Designing a minibinder against the Planctomycetota xylose operon regulatory protein

The target was the xylose operon regulatory protein from Planctomycetota, possibly a single domain of it.

Target sequence: MGVVARQSTDILAGADPDVTEALLFIRRNAHRPISVSELLRQVPVSRRSLELRFRTLLERGIGEEIRRAHLERAKELLATSMLSVNEVAERSGFTSAPYFARFFRQATRMTPTDYRRQFYGSLQH

Starting minibinder sequence: MLSREEAREYREVMRRYPPGSPERRRALRELLRRVEADDERALALLMELQDENQEEVQAVMAEVEAQ

The two are predicted to dock like this:
């Protein structure tokens, strides 16, 4: 059922219901910490099996995907609110504000404060 | 800045000792202090270790934050 050439890098993740459910769970819960154990209760396959499917289909591991989802939530909060950096960390699922700030800077090349300065209000009229 | 040799030593501790051991906790606490000192190589290693030891790394982060 492949349709277009872009699918050569878009491995059929949507055809794997366990990966699809895991991704949905991660997105839905990115506002709070997510453990792999908790995810595996939602998607009842072995950790090794799910990790392999993530690497095969998405080219990244489960932990990396969870961190990506938390990062995207943090970016959204910085662009749409004036919550403190500590509150942004908490509401985007990080358990450590110092770790969040450093991870954010390494991942985006901007501090959370600088990111807010550049992007706050970009989603308002 | 964290050297390759130091990074290898951290990985060896994680391989040699069981999860939750005092040796692993001490190593993770030390690595976290380097992350707090803006060592980008330490952060990269912490993320690598977290990918395989998520709950343990998160627990140590919480302990350091609670100090």

All structures and binding effects described here came from computed predictions, not laboratory measurements.

In round 1, the variant with L to N at position 43 showed reduced predicted binding. L43, in the binder's third helix, had rested against target Y99, R102 and Q106, and with asparagine no reliable complex was modelled. A short polar side chain was probably a poor partner for the ring and long carbon chains there. L43 stayed.

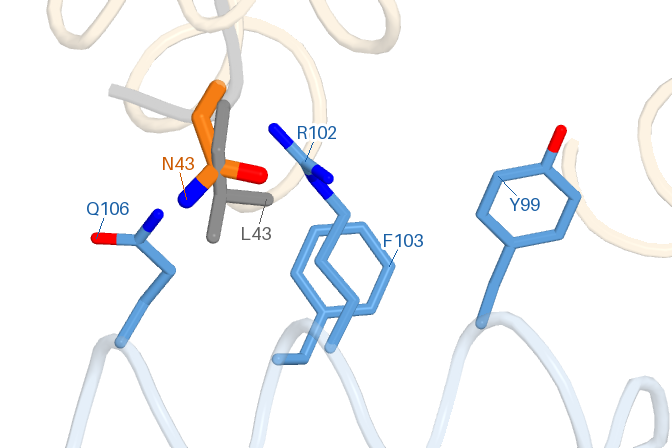
L to N at binder position 43 near target Y99, R102, F103 and Q106, with the old side chain gray, the new one orange and target residues blue. These views use one predicted model apiece and draw its polar contacts as dashes; only those that persist from model to model count as bonds in the text.

When round 2 introduced D to F at position 38 and L to E at position 43, the predicted complex was far weaker, and its arrangement uncertain. The pair removed the salt bridges from binder loop residue D38 to target R102 and R105, and put a charge in place of leucine's nonpolar surface. Either could have hurt, and neither was kept.

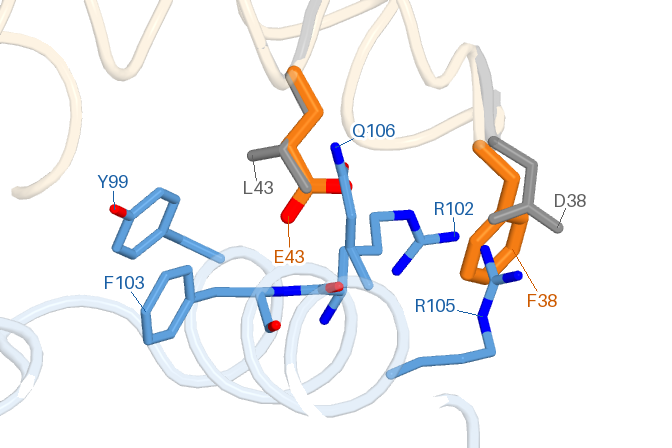
D to F at 38 and L to E at 43, overlaid on the earlier pose, near target Y99, R102, F103, R105 and Q106.

Round 3 tested Q to N at position 58 with E to A at position 65, and the variant was predicted to bind more strongly. Both positions, in the binder's fourth helix, only grazed the target around T95 before and after. Elsewhere, binder M47 gained packing against target R67, while binder V35 lost a backbone hydrogen bond to target R102. Shorter side chains may have let the helix settle, though neither change was tested alone. This became the working design.

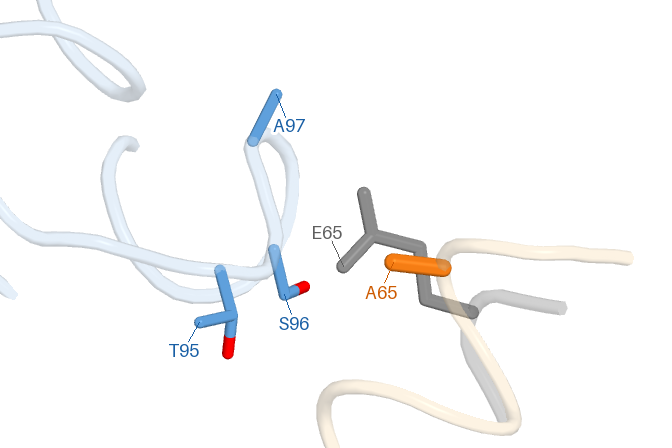
E to A at 65, near target T95, S96 and A97.

With D to P at position 38 and E to K at position 55 in place, round 4 was predicted to engage the target far worse than the working design. No dependable binding arrangement emerged. The changes removed D38's salt bridges and the glutamate that had hydrogen-bonded to target S37. Trading away two negative charges plausibly suited this arginine-rich surface badly, and both changes were dropped.

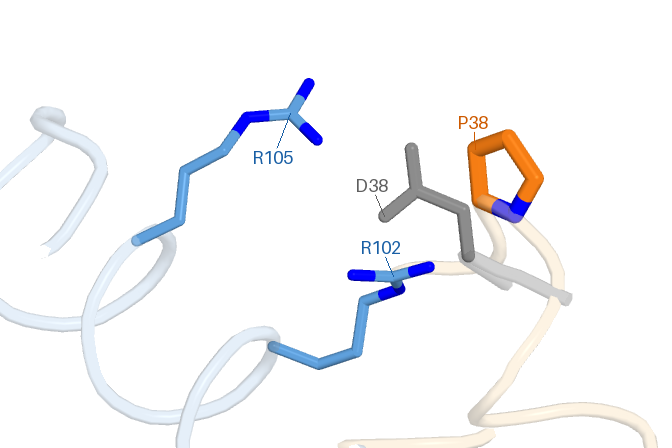
D to P at 38, overlaid on the earlier pose, near target R102 and R105.

In round 5, with E to N at position 36 and Q to N at position 54, the predicted interaction was roughly preserved. Binder N36 kept a backbone hydrogen bond to target R102 but lost contact with P98. Binder N54 still hydrogen-bonded to the backbone of target I34 and V36, so a shorter amide could do that job. The working design stood.

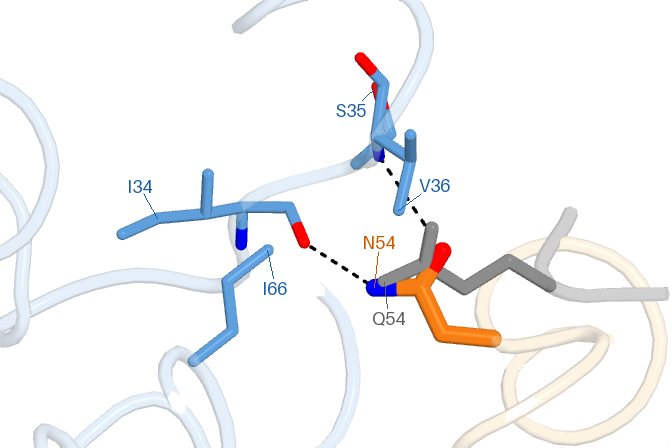
Q to N at 54, near target I34, S35, V36 and I66.

The round 6 variant, E to G at position 55, showed reduced predicted binding. The hydrogen bond to target S37 disappeared, and glycine made no lasting contact in its place. Glycine may also have loosened the binder's fourth helix. E55 was retained.

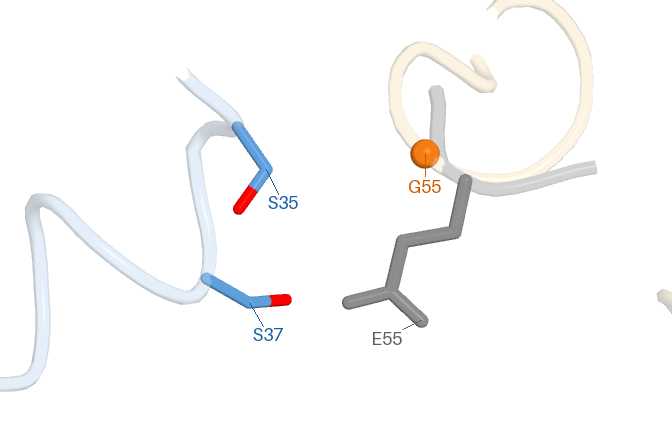
E to G at 55, near target S35 and S37.

When P to V at position 19 was introduced in round 7, the modelled complex was tighter. Neither residue made steady contact with the target from this binder loop, so the effect was presumably indirect. Binder E52 gained a backbone hydrogen bond with target R47, and binder E55 now packed against and hydrogen-bonded to target S35. The change was carried forward.

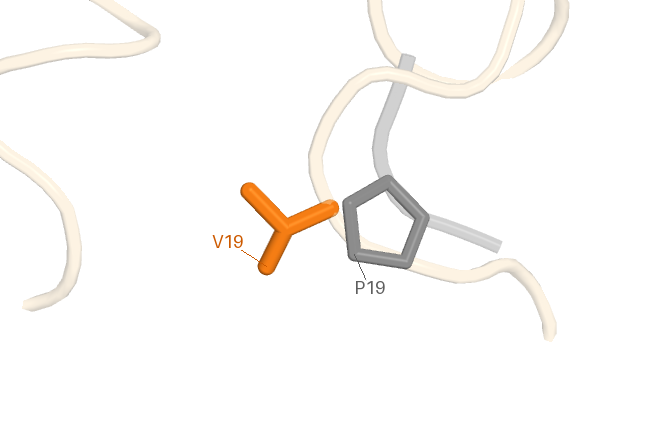
P to V at 19, with no target residue near enough to draw.

Round 8 combined Q to S at position 50 with E to R at position 55, and the variant was predicted to bind far less strongly. Binder Q50 had hydrogen-bonded to target Y99, and binder E55 to target S35, but the variant could not be placed with confidence. Serine may have been too short, or arginine unwelcome near the target's own positive charges. Both were discarded.

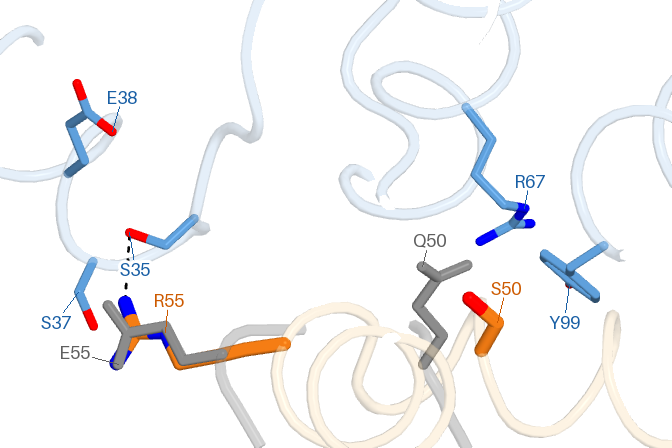
Q to S at 50 and E to R at 55, near target S35, S37, E38, R67 and Y99.

With D to G at position 38 in round 9, predicted engagement was worse than for the working design. Glycine only brushed target R102, giving up aspartate's salt bridges to R102 and R105, and binder Q50 lost its hydrogen bond to target Y99. The charge pairing appeared useful in this background, and the change was not adopted.

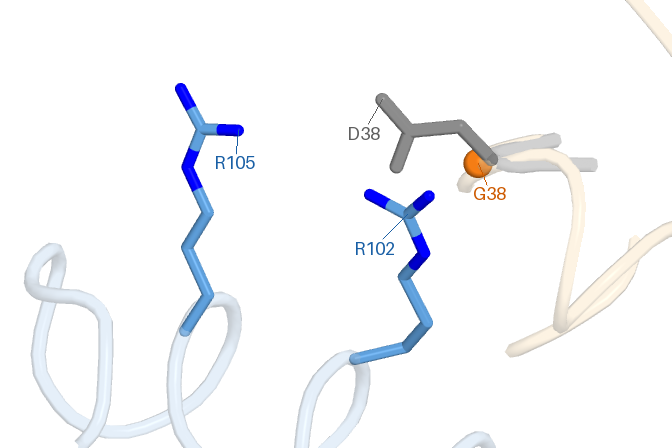
D to G at 38, near target R102 and R105.

In round 10, with Q to S at position 54, the predicted interaction was strengthened. Glutamine had by then simply lain against target S35 and V36. Serine kept the S35 contact and hydrogen-bonded to the V36 backbone. Binder L32 and V35 also reached target Y99, and binder E36 bonded to target S96, although some other contacts lapsed. The smaller side chain may have allowed closer seating, and S54 entered the working design.

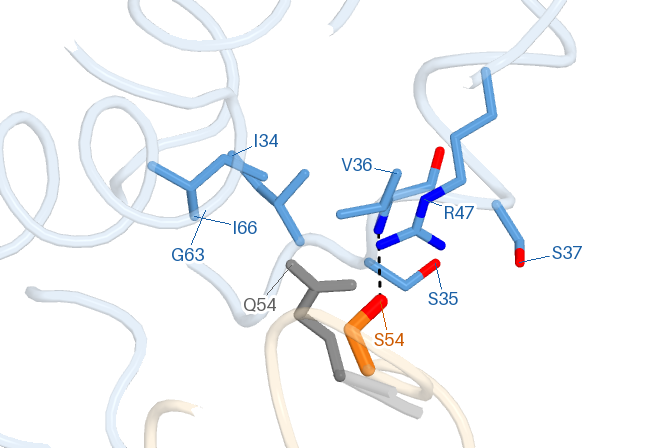
Q to S at 54, near target I34, S35, V36, S37, R47, G63 and I66.

The round 11 variant, M to F at position 47, showed greatly reduced predicted binding. Phenylalanine touched target R67 and F103 just as methionine had, but binder E36 lost its contacts with target S96 and P98. The rigid ring may have been too bulky, shifting the neighboring helix. M47 stayed.

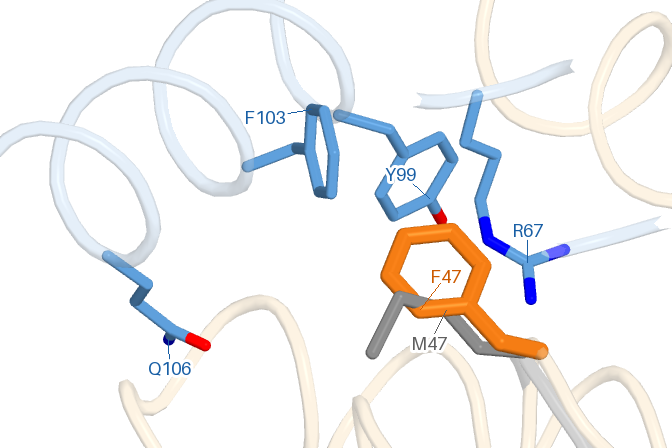
M to F at 47, near target R67, Y99, F103 and Q106.

When round 12 introduced S to Y at position 54, the predicted complex was far weaker. Tyrosine lay against target I34 and S35 without the hydrogen bond to the V36 backbone, and binder E36 again lost target S96 and P98. This site seemed to have little room for a ring, and serine was retained.

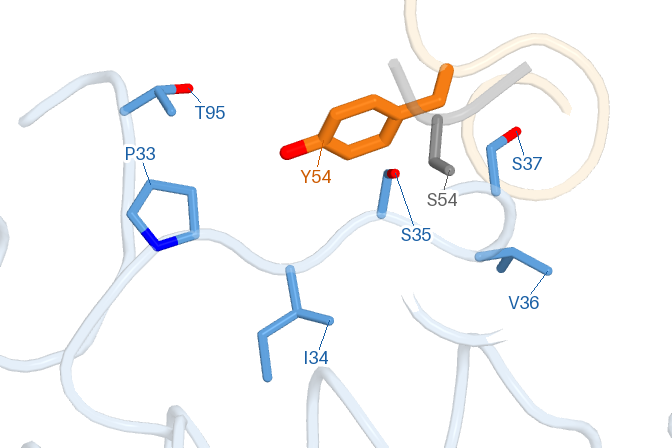
S to Y at 54, near target P33, I34, S35, V36, S37 and T95.

Round 13 tested D to E at position 51, and the variant was predicted to bind far less strongly. Glutamate kept the backbone hydrogen bond with target R47 and the salt bridge to target R67, and even added one to target R55. However, it also pressed against target G63 and approached the negative charge of target E64. Repulsion or crowding probably outweighed the extra bridge, and D51 stayed.

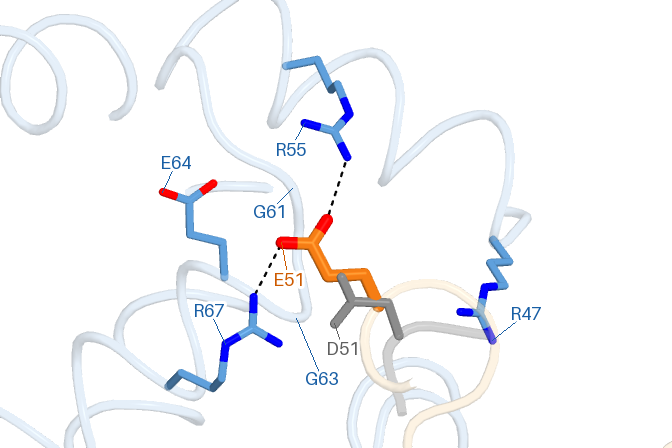
D to E at 51, near target R47, R55, G61, G63, E64 and R67.

With E to Y at position 55 in round 14, the target was predicted to be engaged far worse. Glutamate had rested against target S35, whereas tyrosine gave no trustworthy complex. Together with the glycine result, this suggested that glutamate's charge and shape mattered beyond any single hydrogen bond. The change was rejected.

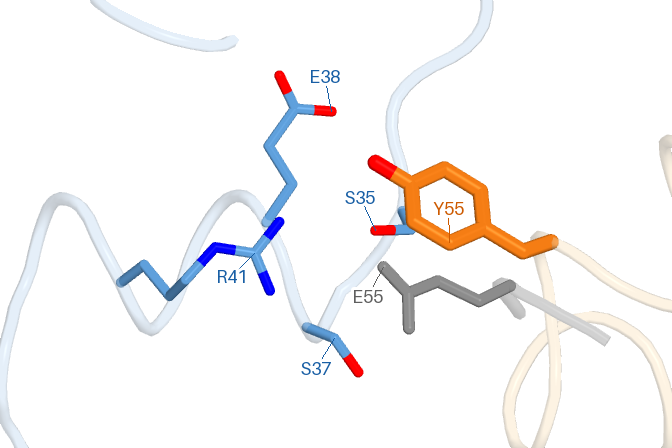
E to Y at 55, near target S35, S37, E38 and R41.

In round 15, with L to M at position 46, the modelled interaction was strengthened. Both side chains leaned on target Y99 from the binder's third helix, and binder M61 gained a backbone hydrogen bond with target T95. Flexible methionine may have fitted the ring better. It joined the working design.

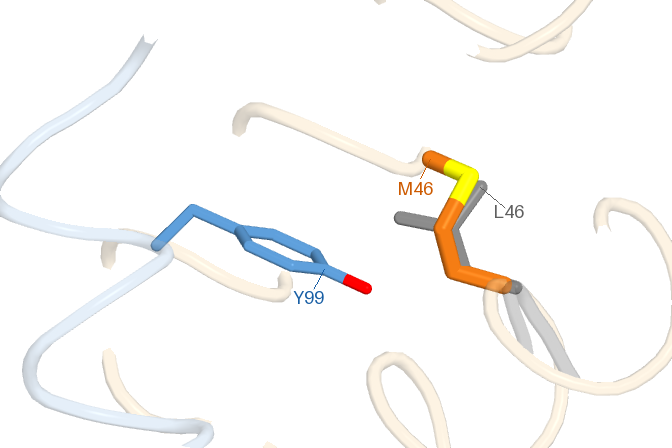
L to M at 46, beside target Y99.

The round 16 variant, with V to A at position 35, D to G at position 38 and M to I at position 47, showed improved predicted binding. Binder A35 kept contact with target Y99 but not R102, G38 gave up the salt bridges, and I47 still packed against target R67 and F103. These contacts did not explain the gain. Glycine alone had hurt earlier, so the other changes or the altered background may have compensated. All three were carried forward.

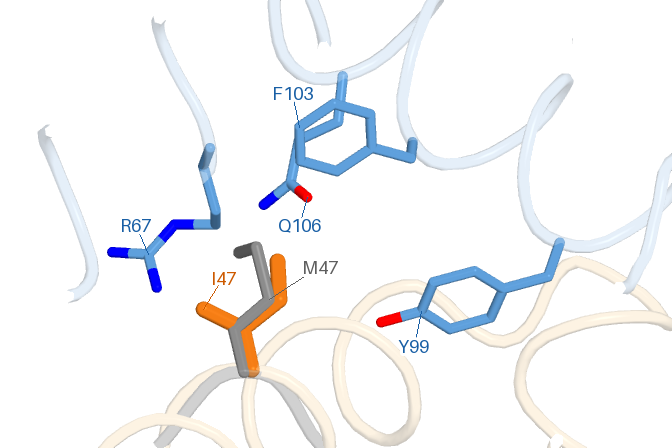
M to I at 47, near target R67, Y99, F103 and Q106.

When round 17 introduced A to V at position 35, I to E at position 47 and A to L at position 65, the predicted complex was far weaker. Binder V35 and L65 kept the contacts with target Y99 and T95, respectively. Binder E47 formed a salt bridge to target R67 but abandoned F103, and binder L43 lost target R102. Lost nonpolar packing was a plausible cause, though it was not isolated. None was kept.

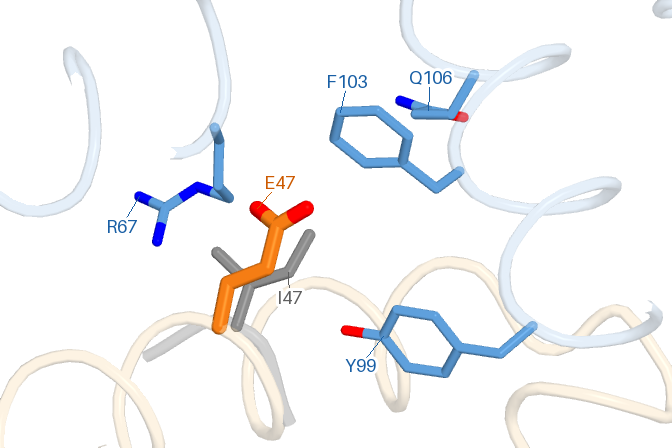
I to E at 47, near target R67, Y99, F103 and Q106.

The best design overall came from round 16 and was predicted to bind far better than the start, with a confidently modelled interface. It carried V19, A35, G38, M46, I47, S54, N58 and A65.

Final minibinder sequence: MLSREEAREYREVMRRYPVGSPERRRALRELLRRAEAGDERALALMIELQDENSEEVNAVMAEVAAQ

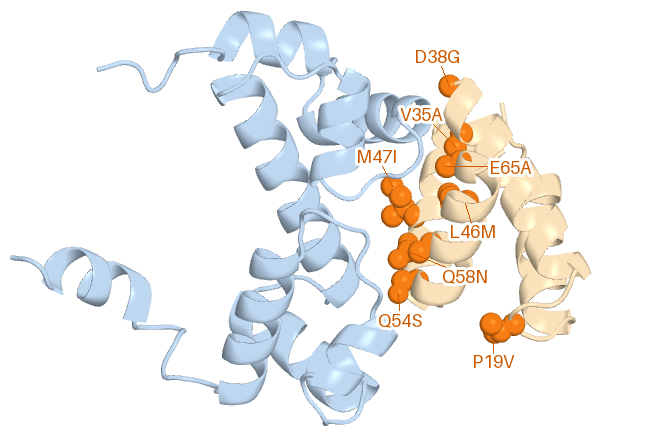
The whole final complex, with the target pale blue, the binder pale orange and side chains differing from the start as orange spheres.

The predictions favored nonpolar packing around target Y99, supplied by binder L32, A35, L43, M46 and M61, and a nonaromatic hydrophobic residue at binder position 47 against target R67 and F103. They also favored a small polar residue at 54 for the target V36 backbone, short D51 for target R67, and glutamate at 55. Binder E36 and N58 added hydrogen bonds to target S96 and the I34 backbone, while the salt bridges from position 38 were dispensable in the final combination. The predictions argued against polar residues at 43, rings at 47, 54 or 55, glycine at 55, a longer acid at 51 and, from combined changes only, positive charge at 55 or negative charge at 47.